Interviewer: The target is probable galaptin lec-7 from Caenorhabditis.

Target sequence: MYVIENPKVPSVYQIEENLKAGVEIEVNGAVLHGNDRDFAIELLSGTNIVLHVKFEFNGEHSIVLNSLINGEWGPQLRHSHFLKRHDPFHVRIYVHEGYYNITVNSDLLVEFDHRFPVVAVQGIGIKGSVDIESIVFKGYEFKTEWKKRHAIVNEAVCEAYDTVTNAPSVVQIEGTQHY

Starting minibinder: MSEYVRNFSRDVEYAQRRAEELKAEGEDEVAKYIAKAWINAIVNAAANRSSDDDEEFREFAEKYIQKFQEVLS

Predicted complex (target, then binder):
Amino acid sequence: MYVIENPKVPSVYQIEENLKAGVEIEVNGAVLHGNDRDFAIELLSGTNIVLHVKFEFNGEHSIVLNSLINGEWGPQLRHSHFLKRHDPFHVRIYVHEGYYNITVNSDLLVEFDHRFPVVAVQGIGIKGSVDIESIVFKGYEFKTEWKKRHAIVNEAVCEAYDTVTNAPSVVQIEGTQHY
Amino acid sequence: MSEYVRNFSRDVEYAQRRAEELKAEGEDEVAKYIAKAWINAIVNAAANRSSDDDEEFREFAEKYIQKFQEVLS
Repeated sequence: MYVIENPKVPSVYQIEENLKAGVEIEVNGAVLHGNDRDFAIELLSGTNIVLHVKFEFNGEHSIVLNSLINGEWGPQLRHSHFLKRHDPFHVRIYVHEGYYNITVNSDLLVEFDHRFPVVAVQGIGIKGSVDIESIVFKGYEFKTEWKKRHAIVNEAVCEAYDTVTNAPSVVQIEGTQHY
Repeated sequence: MSEYVRNFSRDVEYAQRRAEELKAEGEDEVAKYIAKAWINAIVNAAANRSSDDDEEFREFAEKYIQKFQEVLS
């Protein structure tokens, strides 16, 4: 396995090999204090958000899953969550042939159909009011490519990522209008 | 056939079957979103393989673009 310890937030890390079925990504962290506690974990391919997993705390505590493909947000999926401030959380993203399995604290299991080729996923982004202890990759052989670097979340990439926005929160948070 | 092509082709087949299932279940919006996204991805993949492509991959791409277009109709 390969571990990124105490990654900066917000940040984007390159995934050194093409994503594929059998790969698992684990994100361990805790929700920060503050007025805005929302955070997101995203799988990225260029300017596309292949998988967007947003944890909302304003109003209902919701996990919103979506994609932004060729400039267009898709239908969202929404589930409840029970994360609490300062409590550690564990998010597991397992890549299946036809969908992602997303697990939160071994309780919530959600399937998200592939809306974009898995092999095209290039990075993982994390943003919002969250402290991340680790990002763990499993399911590769972890050859020389992984040992050379995960080094640097380029400052320009972080600035671009910080400015690449989801659709307006109001549109995406309006509850059960779309899947 | 490379690992990339095998994985891509399997993903296409799965996505196409899933898009048809979603349409049959009345989930037209998500089915059409998936179909549109995958047509674009297949077109891009085919264009990037002009020097290394075989006829088999081109036939695969044309077949599945058509199948996804049927989901859009």

Designer: All the structures and outcomes here are model predictions, untested by experiment.

Interviewer: What does Tyr4→Phe do in the binder's first helix?

Designer: It is favored by the calculation and becomes the parent sequence. Tyrosine packs against the target's Val119; phenylalanine keeps that contact and adds Tyr179. Dropping the hydroxyl may suit these nonpolar neighbors. The binder's Arg10 also gains a salt bridge to the target's Glu97.

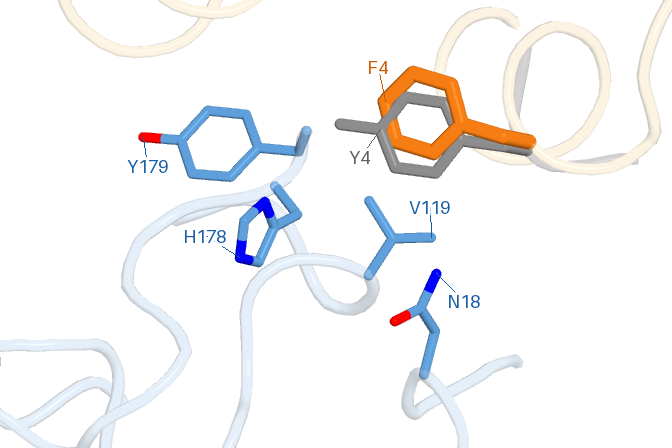
Tyr4→Phe near the target's Val119 and Tyr179, with the old side chain gray, the new one orange and target residues blue. Throughout, dashed lines are the polar contacts of just the one model drawn; some don't hold up in repeat predictions, and the text doesn't count them.

Interviewer: And Asp11→Val, on the same helix?

Designer: That scores far below the parent. Aspartate only grazes the target's Glu97, Val118 and Val119, and valine grazes just the first two. The binder's Asn48 also loses its hydrogen bond to the target's Tyr179 backbone. Such faint contacts at position 11 hardly explain so large a drop.

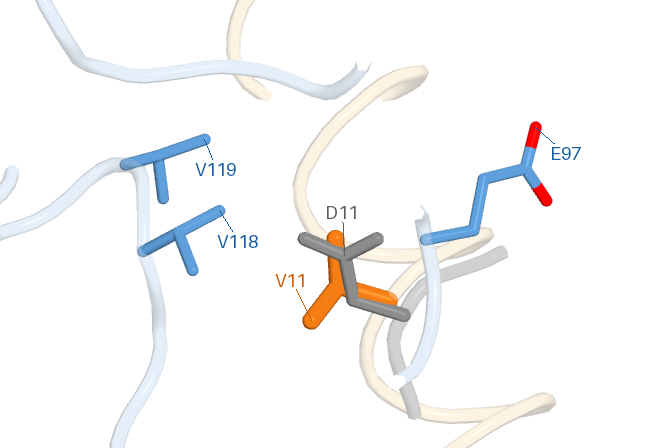
Asp11→Val with the target's Glu97, Val118 and Val119.

Interviewer: What about Tyr33→Phe + Lys36→Arg, in the second helix?

Designer: The pair is strongly disfavored. Tyr33 hydrogen-bonds to the target's Ser67 side chain and the backbone of Ser67, Ile69, Glu72 and Gly74. Phenylalanine keeps the ring's packing but makes none of those bonds, while arginine preserves lysine's salt bridge to the target's Glu72. The missing hydroxyl is the likelier cause, though neither mutation is isolated.

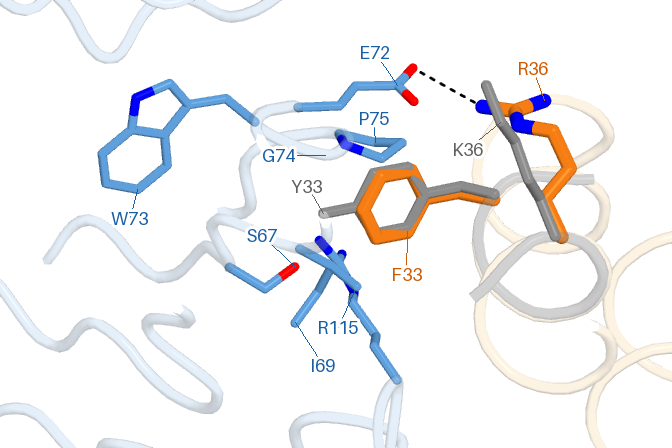
Tyr33→Phe + Lys36→Arg with the target's Ser67, Ile69, Glu72 and Gly74.

Interviewer: How does Ala41→Met fare?

Designer: It falls far below the parent. Alanine rests against the target's Pro117, and with methionine the binder cannot be placed reliably. There may be room here for little more than a methyl group.

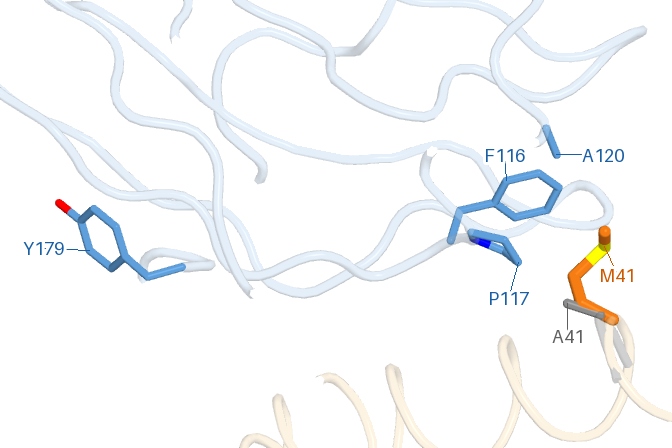
Ala41→Met near the target's Phe116 and Pro117.

Interviewer: What happens with Phe4→Tyr + Arg18→Asn?

Designer: The calculation heavily disfavors it. Tyrosine keeps the target's Val119 but trades Tyr179 for Asn18. On the binder's first helix, Arg18 packs and forms a salt bridge with the target's Asp113, which asparagine scarcely reaches. The binder's Arg10, Trp38 and Asn48 lose polar contacts too. This mutant alone cannot apportion the loss.

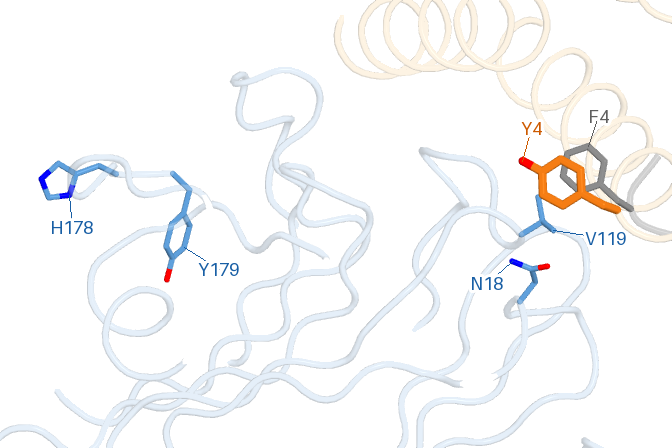
Phe4→Tyr with the target's Asn18, Val119 and Tyr179.

Interviewer: And Ile34→Lys, in the second helix?

Designer: It scores about level with the parent, which stays. Isoleucine packs against the target's Arg115. Lysine does too, adding a salt bridge to Asp113 and a hydrogen bond to the His114 backbone. But the binder's Arg18 stops packing on that aspartate, and its Arg10 and Asn48 lose their polar contacts, so gains and losses may cancel.

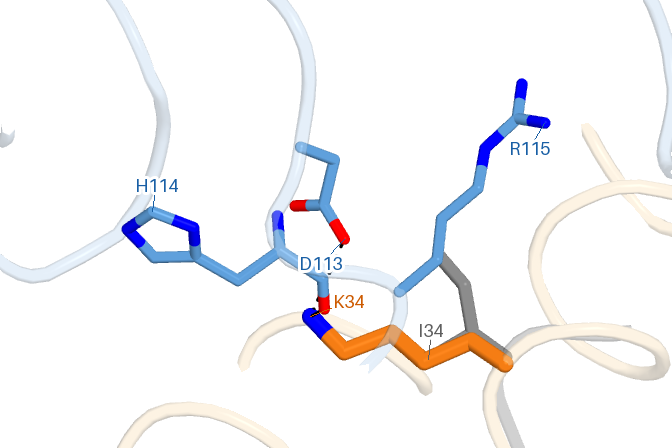
Ile34→Lys with the target's Asp113, His114 and Arg115.

Interviewer: What does Leu22→Phe do in the first helix?

Designer: It is disfavored. Leucine only brushes the target's Asp113, whereas phenylalanine packs against it, and the binder's Arg18 no longer does. The binder's Trp38 gains contact with the target's His114, but a nonpolar ring is probably a poor neighbor for a carboxylate.

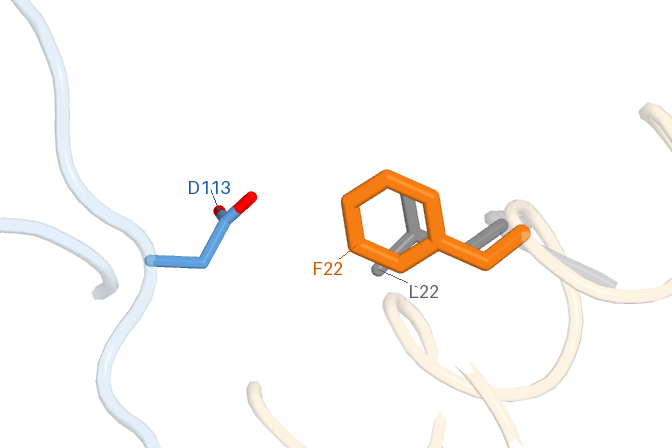
Leu22→Phe beside the target's Asp113.

Interviewer: And Tyr14→Val, on that helix?

Designer: The calculation shows no real preference, so tyrosine stays. Its ring lies against the target's Glu97 and Gly98, which valine hardly reaches. That packing seems to contribute little.

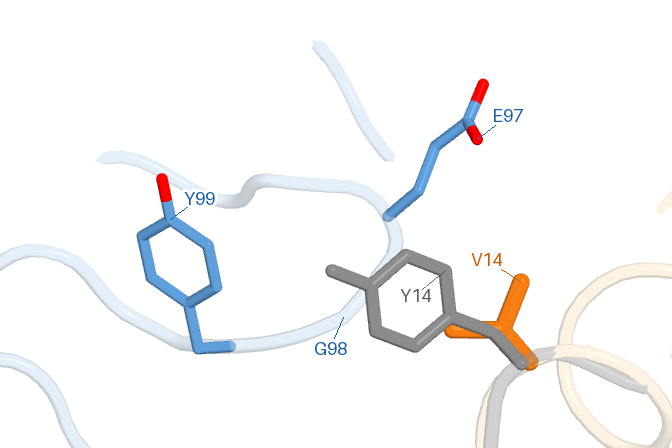
Tyr14→Val near the target's Glu97 and Gly98.

Interviewer: What about Arg18→Asn by itself?

Designer: This mutant scores far below the parent. Asparagine hydrogen-bonds to the target's Asp113, but arginine's salt bridge and packing are gone. A short, neutral side chain apparently cannot replace a long, positive one here. The mutation could by itself account for the earlier double mutant's drop.

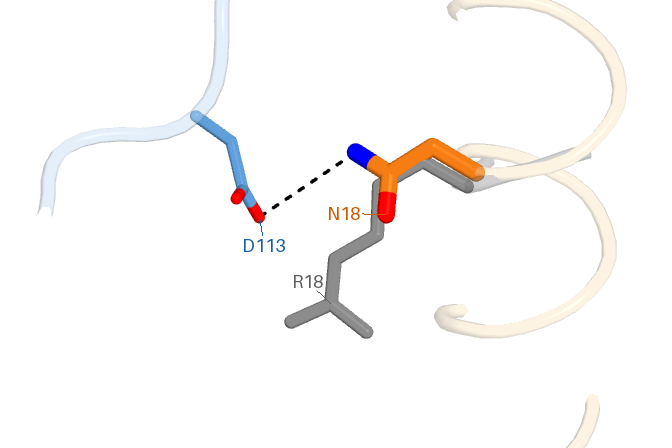
Arg18→Asn beside the target's Asp113.

Interviewer: How does Ala45→Val come out, further along the second helix?

Designer: It comes out below the parent. Alanine has a glancing contact with the target's Tyr179, and valine has no consistent target contact. That small difference leaves the cause unclear.

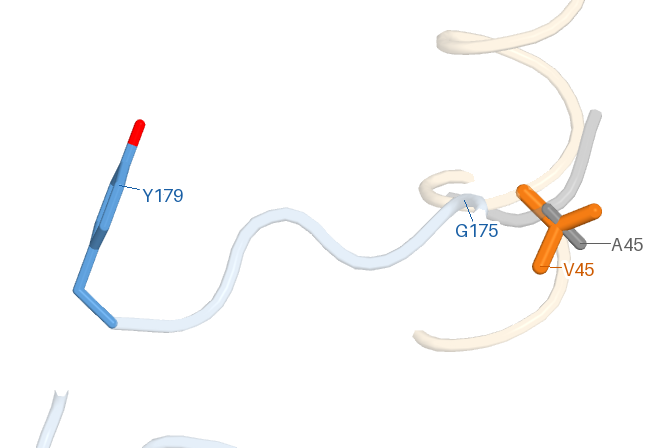
Ala45→Val near the target's Gly175 and Tyr179.

Interviewer: And Asp11→Tyr + Ala45→Tyr?

Designer: Together they are strongly disfavored. Tyr11 turns aspartate's light touches into packing against the target's Glu97, Val118 and Val119, and also hydrogen-bonds to the Ala21 backbone. Tyr45 finds no lasting partner. The binder's Glu3 loses its salt bridge to the target's Lys20, and the binder's Asn48 its backbone bond. Either mutation could be responsible, but added contacts are no guarantee of a better prediction.

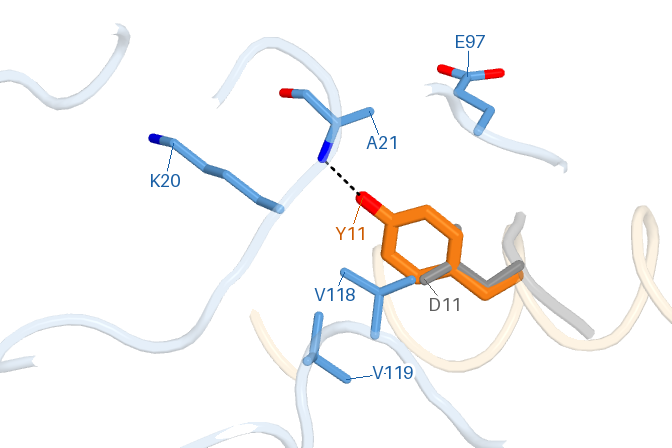
Asp11→Tyr with the target's Lys20, Ala21, Glu97, Val118 and Val119.

Interviewer: What about Ala45→Met?

Designer: The calculation disfavors it. Like alanine, methionine only skims the target's Tyr179, so the extra length adds no packing. The binder's Phe4 picks up the target's Asn18, while the binder's Arg10 loses its salt bridge, which may contribute to the drop.

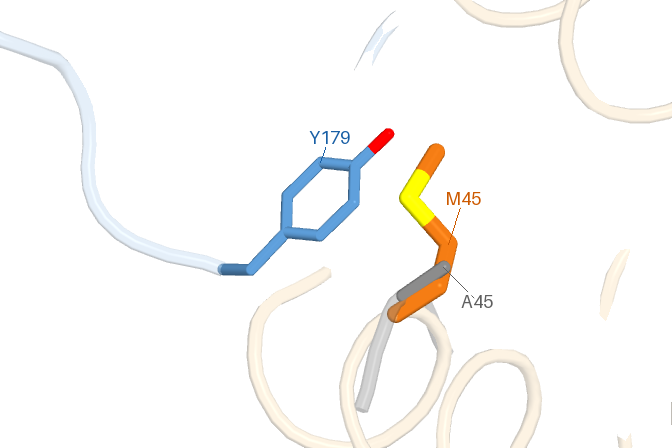
Ala45→Met near the target's Tyr179.

Interviewer: And Tyr33→His?

Designer: It scores far below the parent, with no dependable placement of the binder. Histidine is aromatic and polar, but shorter. It probably cannot both reach the target's backbone around Ser67 and reproduce tyrosine's packing against Ile69, Trp73, Pro75 and Arg115.

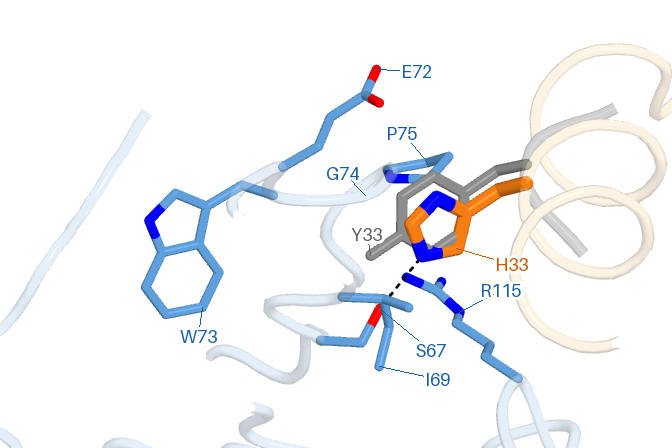
Tyr33→His with the target's Ser67, Ile69, Trp73, Pro75 and Arg115.

Interviewer: What happens with Asn7→Leu + Ala37→Ser, one on each helix?

Designer: This mutant scores above the parent and replaces it. Where asparagine grazes the target's Val119, leucine packs against it and Lys20. Serine keeps alanine's contact with the target's Ile69 and adds a hydrogen bond to the Arg115 backbone. The binder's Asp11 now hydrogen-bonds to the target's Val119 backbone as well. Both nonpolar packing and a small hydrogen-bond donor are plausible gains, but their shares cannot be separated.

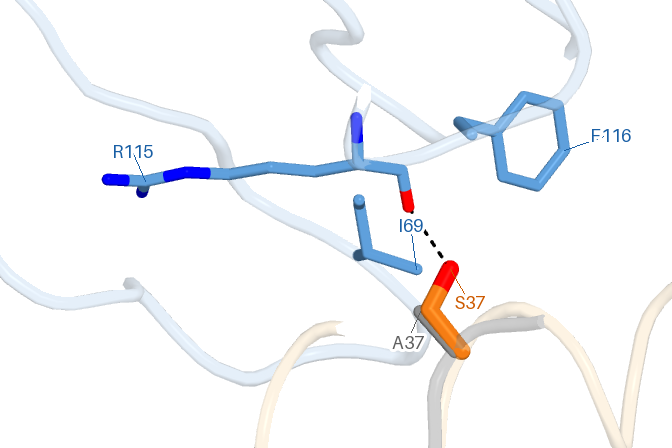
Ala37→Ser with the target's Ile69, Arg115 and Phe116.

Interviewer: How does Ala45→Val fare in this parent sequence?

Designer: Here it scores about the same as the parent, and alanine is kept. Both residues just brush the target's Tyr179. Valine's earlier cost may depend on the surrounding sequence, but it brings no benefit in either setting.

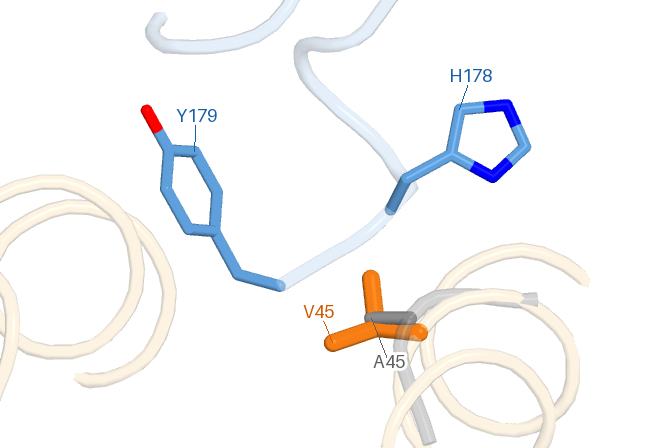
Ala45→Val near the target's His178 and Tyr179.

Interviewer: And Asp11→His?

Designer: It is strongly disfavored. In this parent, aspartate hydrogen-bonds to the backbone of the target's Val118 and Val119. Histidine instead packs against Phe116, the binder shifts, and its Tyr14 loses a hydrogen bond to the target's Glu97. Given the other mutants here, a compact carboxylate seems best suited to this stretch of backbone.

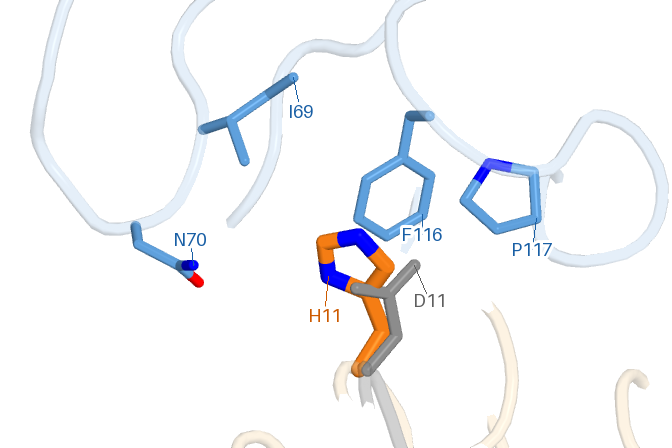
Asp11→His near the target's Phe116 and Pro117, with the old binder laid onto the new pose.

Interviewer: What does Trp38→Phe do in the second helix?

Designer: The calculation favors it, and it is carried forward. Both rings pack against the target's Arg115, Phe116 and Pro117, and the binder's Asp11 now packs against that proline too. The smaller ring may let the helices settle more closely, though the contacts show little difference.

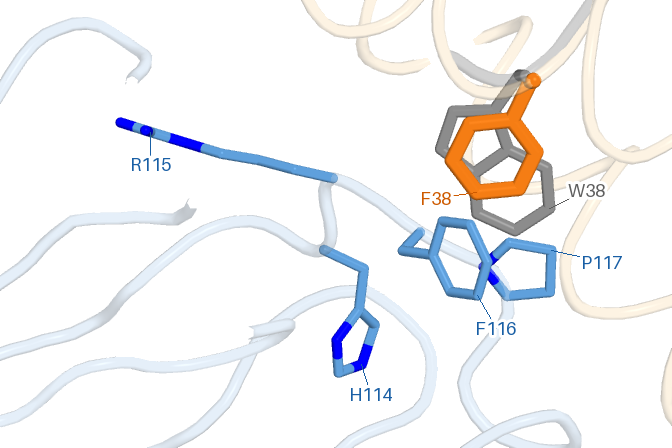
Trp38→Phe with the target's Arg115, Phe116 and Pro117.

Interviewer: Which design is best overall?

Designer: The one with Tyr4→Phe + Asn7→Leu + Ala37→Ser + Trp38→Phe. It scores far above the start, and its interface is predicted with confidence.

Final sequence: MSEFVRLFSRDVEYAQRRAEELKAEGEDEVAKYIAKSFINAIVNAAANRSSDDDEEFREFAEKYIQKFQEVLS

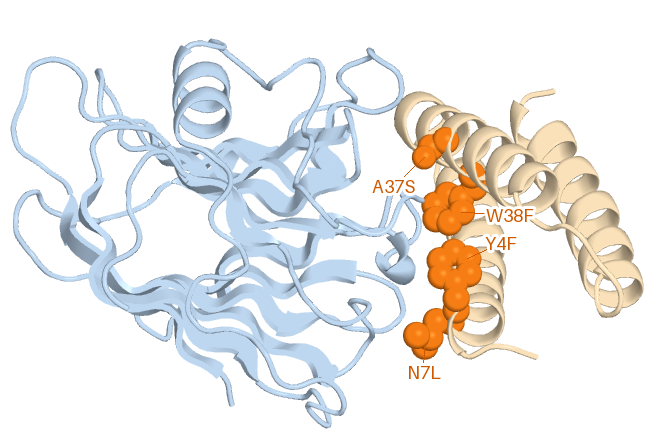
The final complex, with the target pale blue, the binder pale orange and side chains that differ from the start as orange spheres.

Interviewer: What does this target want from a binder?

Designer: The predictions favor nonpolar cover for the target's Pro117 and Val119, supplied by the binder's Phe4, Leu7, Phe8, Phe38 and a small Ala41. They also favor well-placed polar groups on the binder: Tyr33 reaching the target's backbone from Ser67 to Gly74, Asp11 against the Val118 and Val119 backbone, and a long, positive Arg18 facing Asp113. Ser37 bonds to the target's Arg115 backbone, though it is favored only as a pair with Leu7.

Binder positions 14 and 34 tolerate the substitutions tried, and enlarging position 45 gains nothing. The predictions argue against replacing the binder's Tyr33, Asp11 or Arg18, adding bulk at position 41, or putting an aromatic ring at position 22 against the target's Asp113.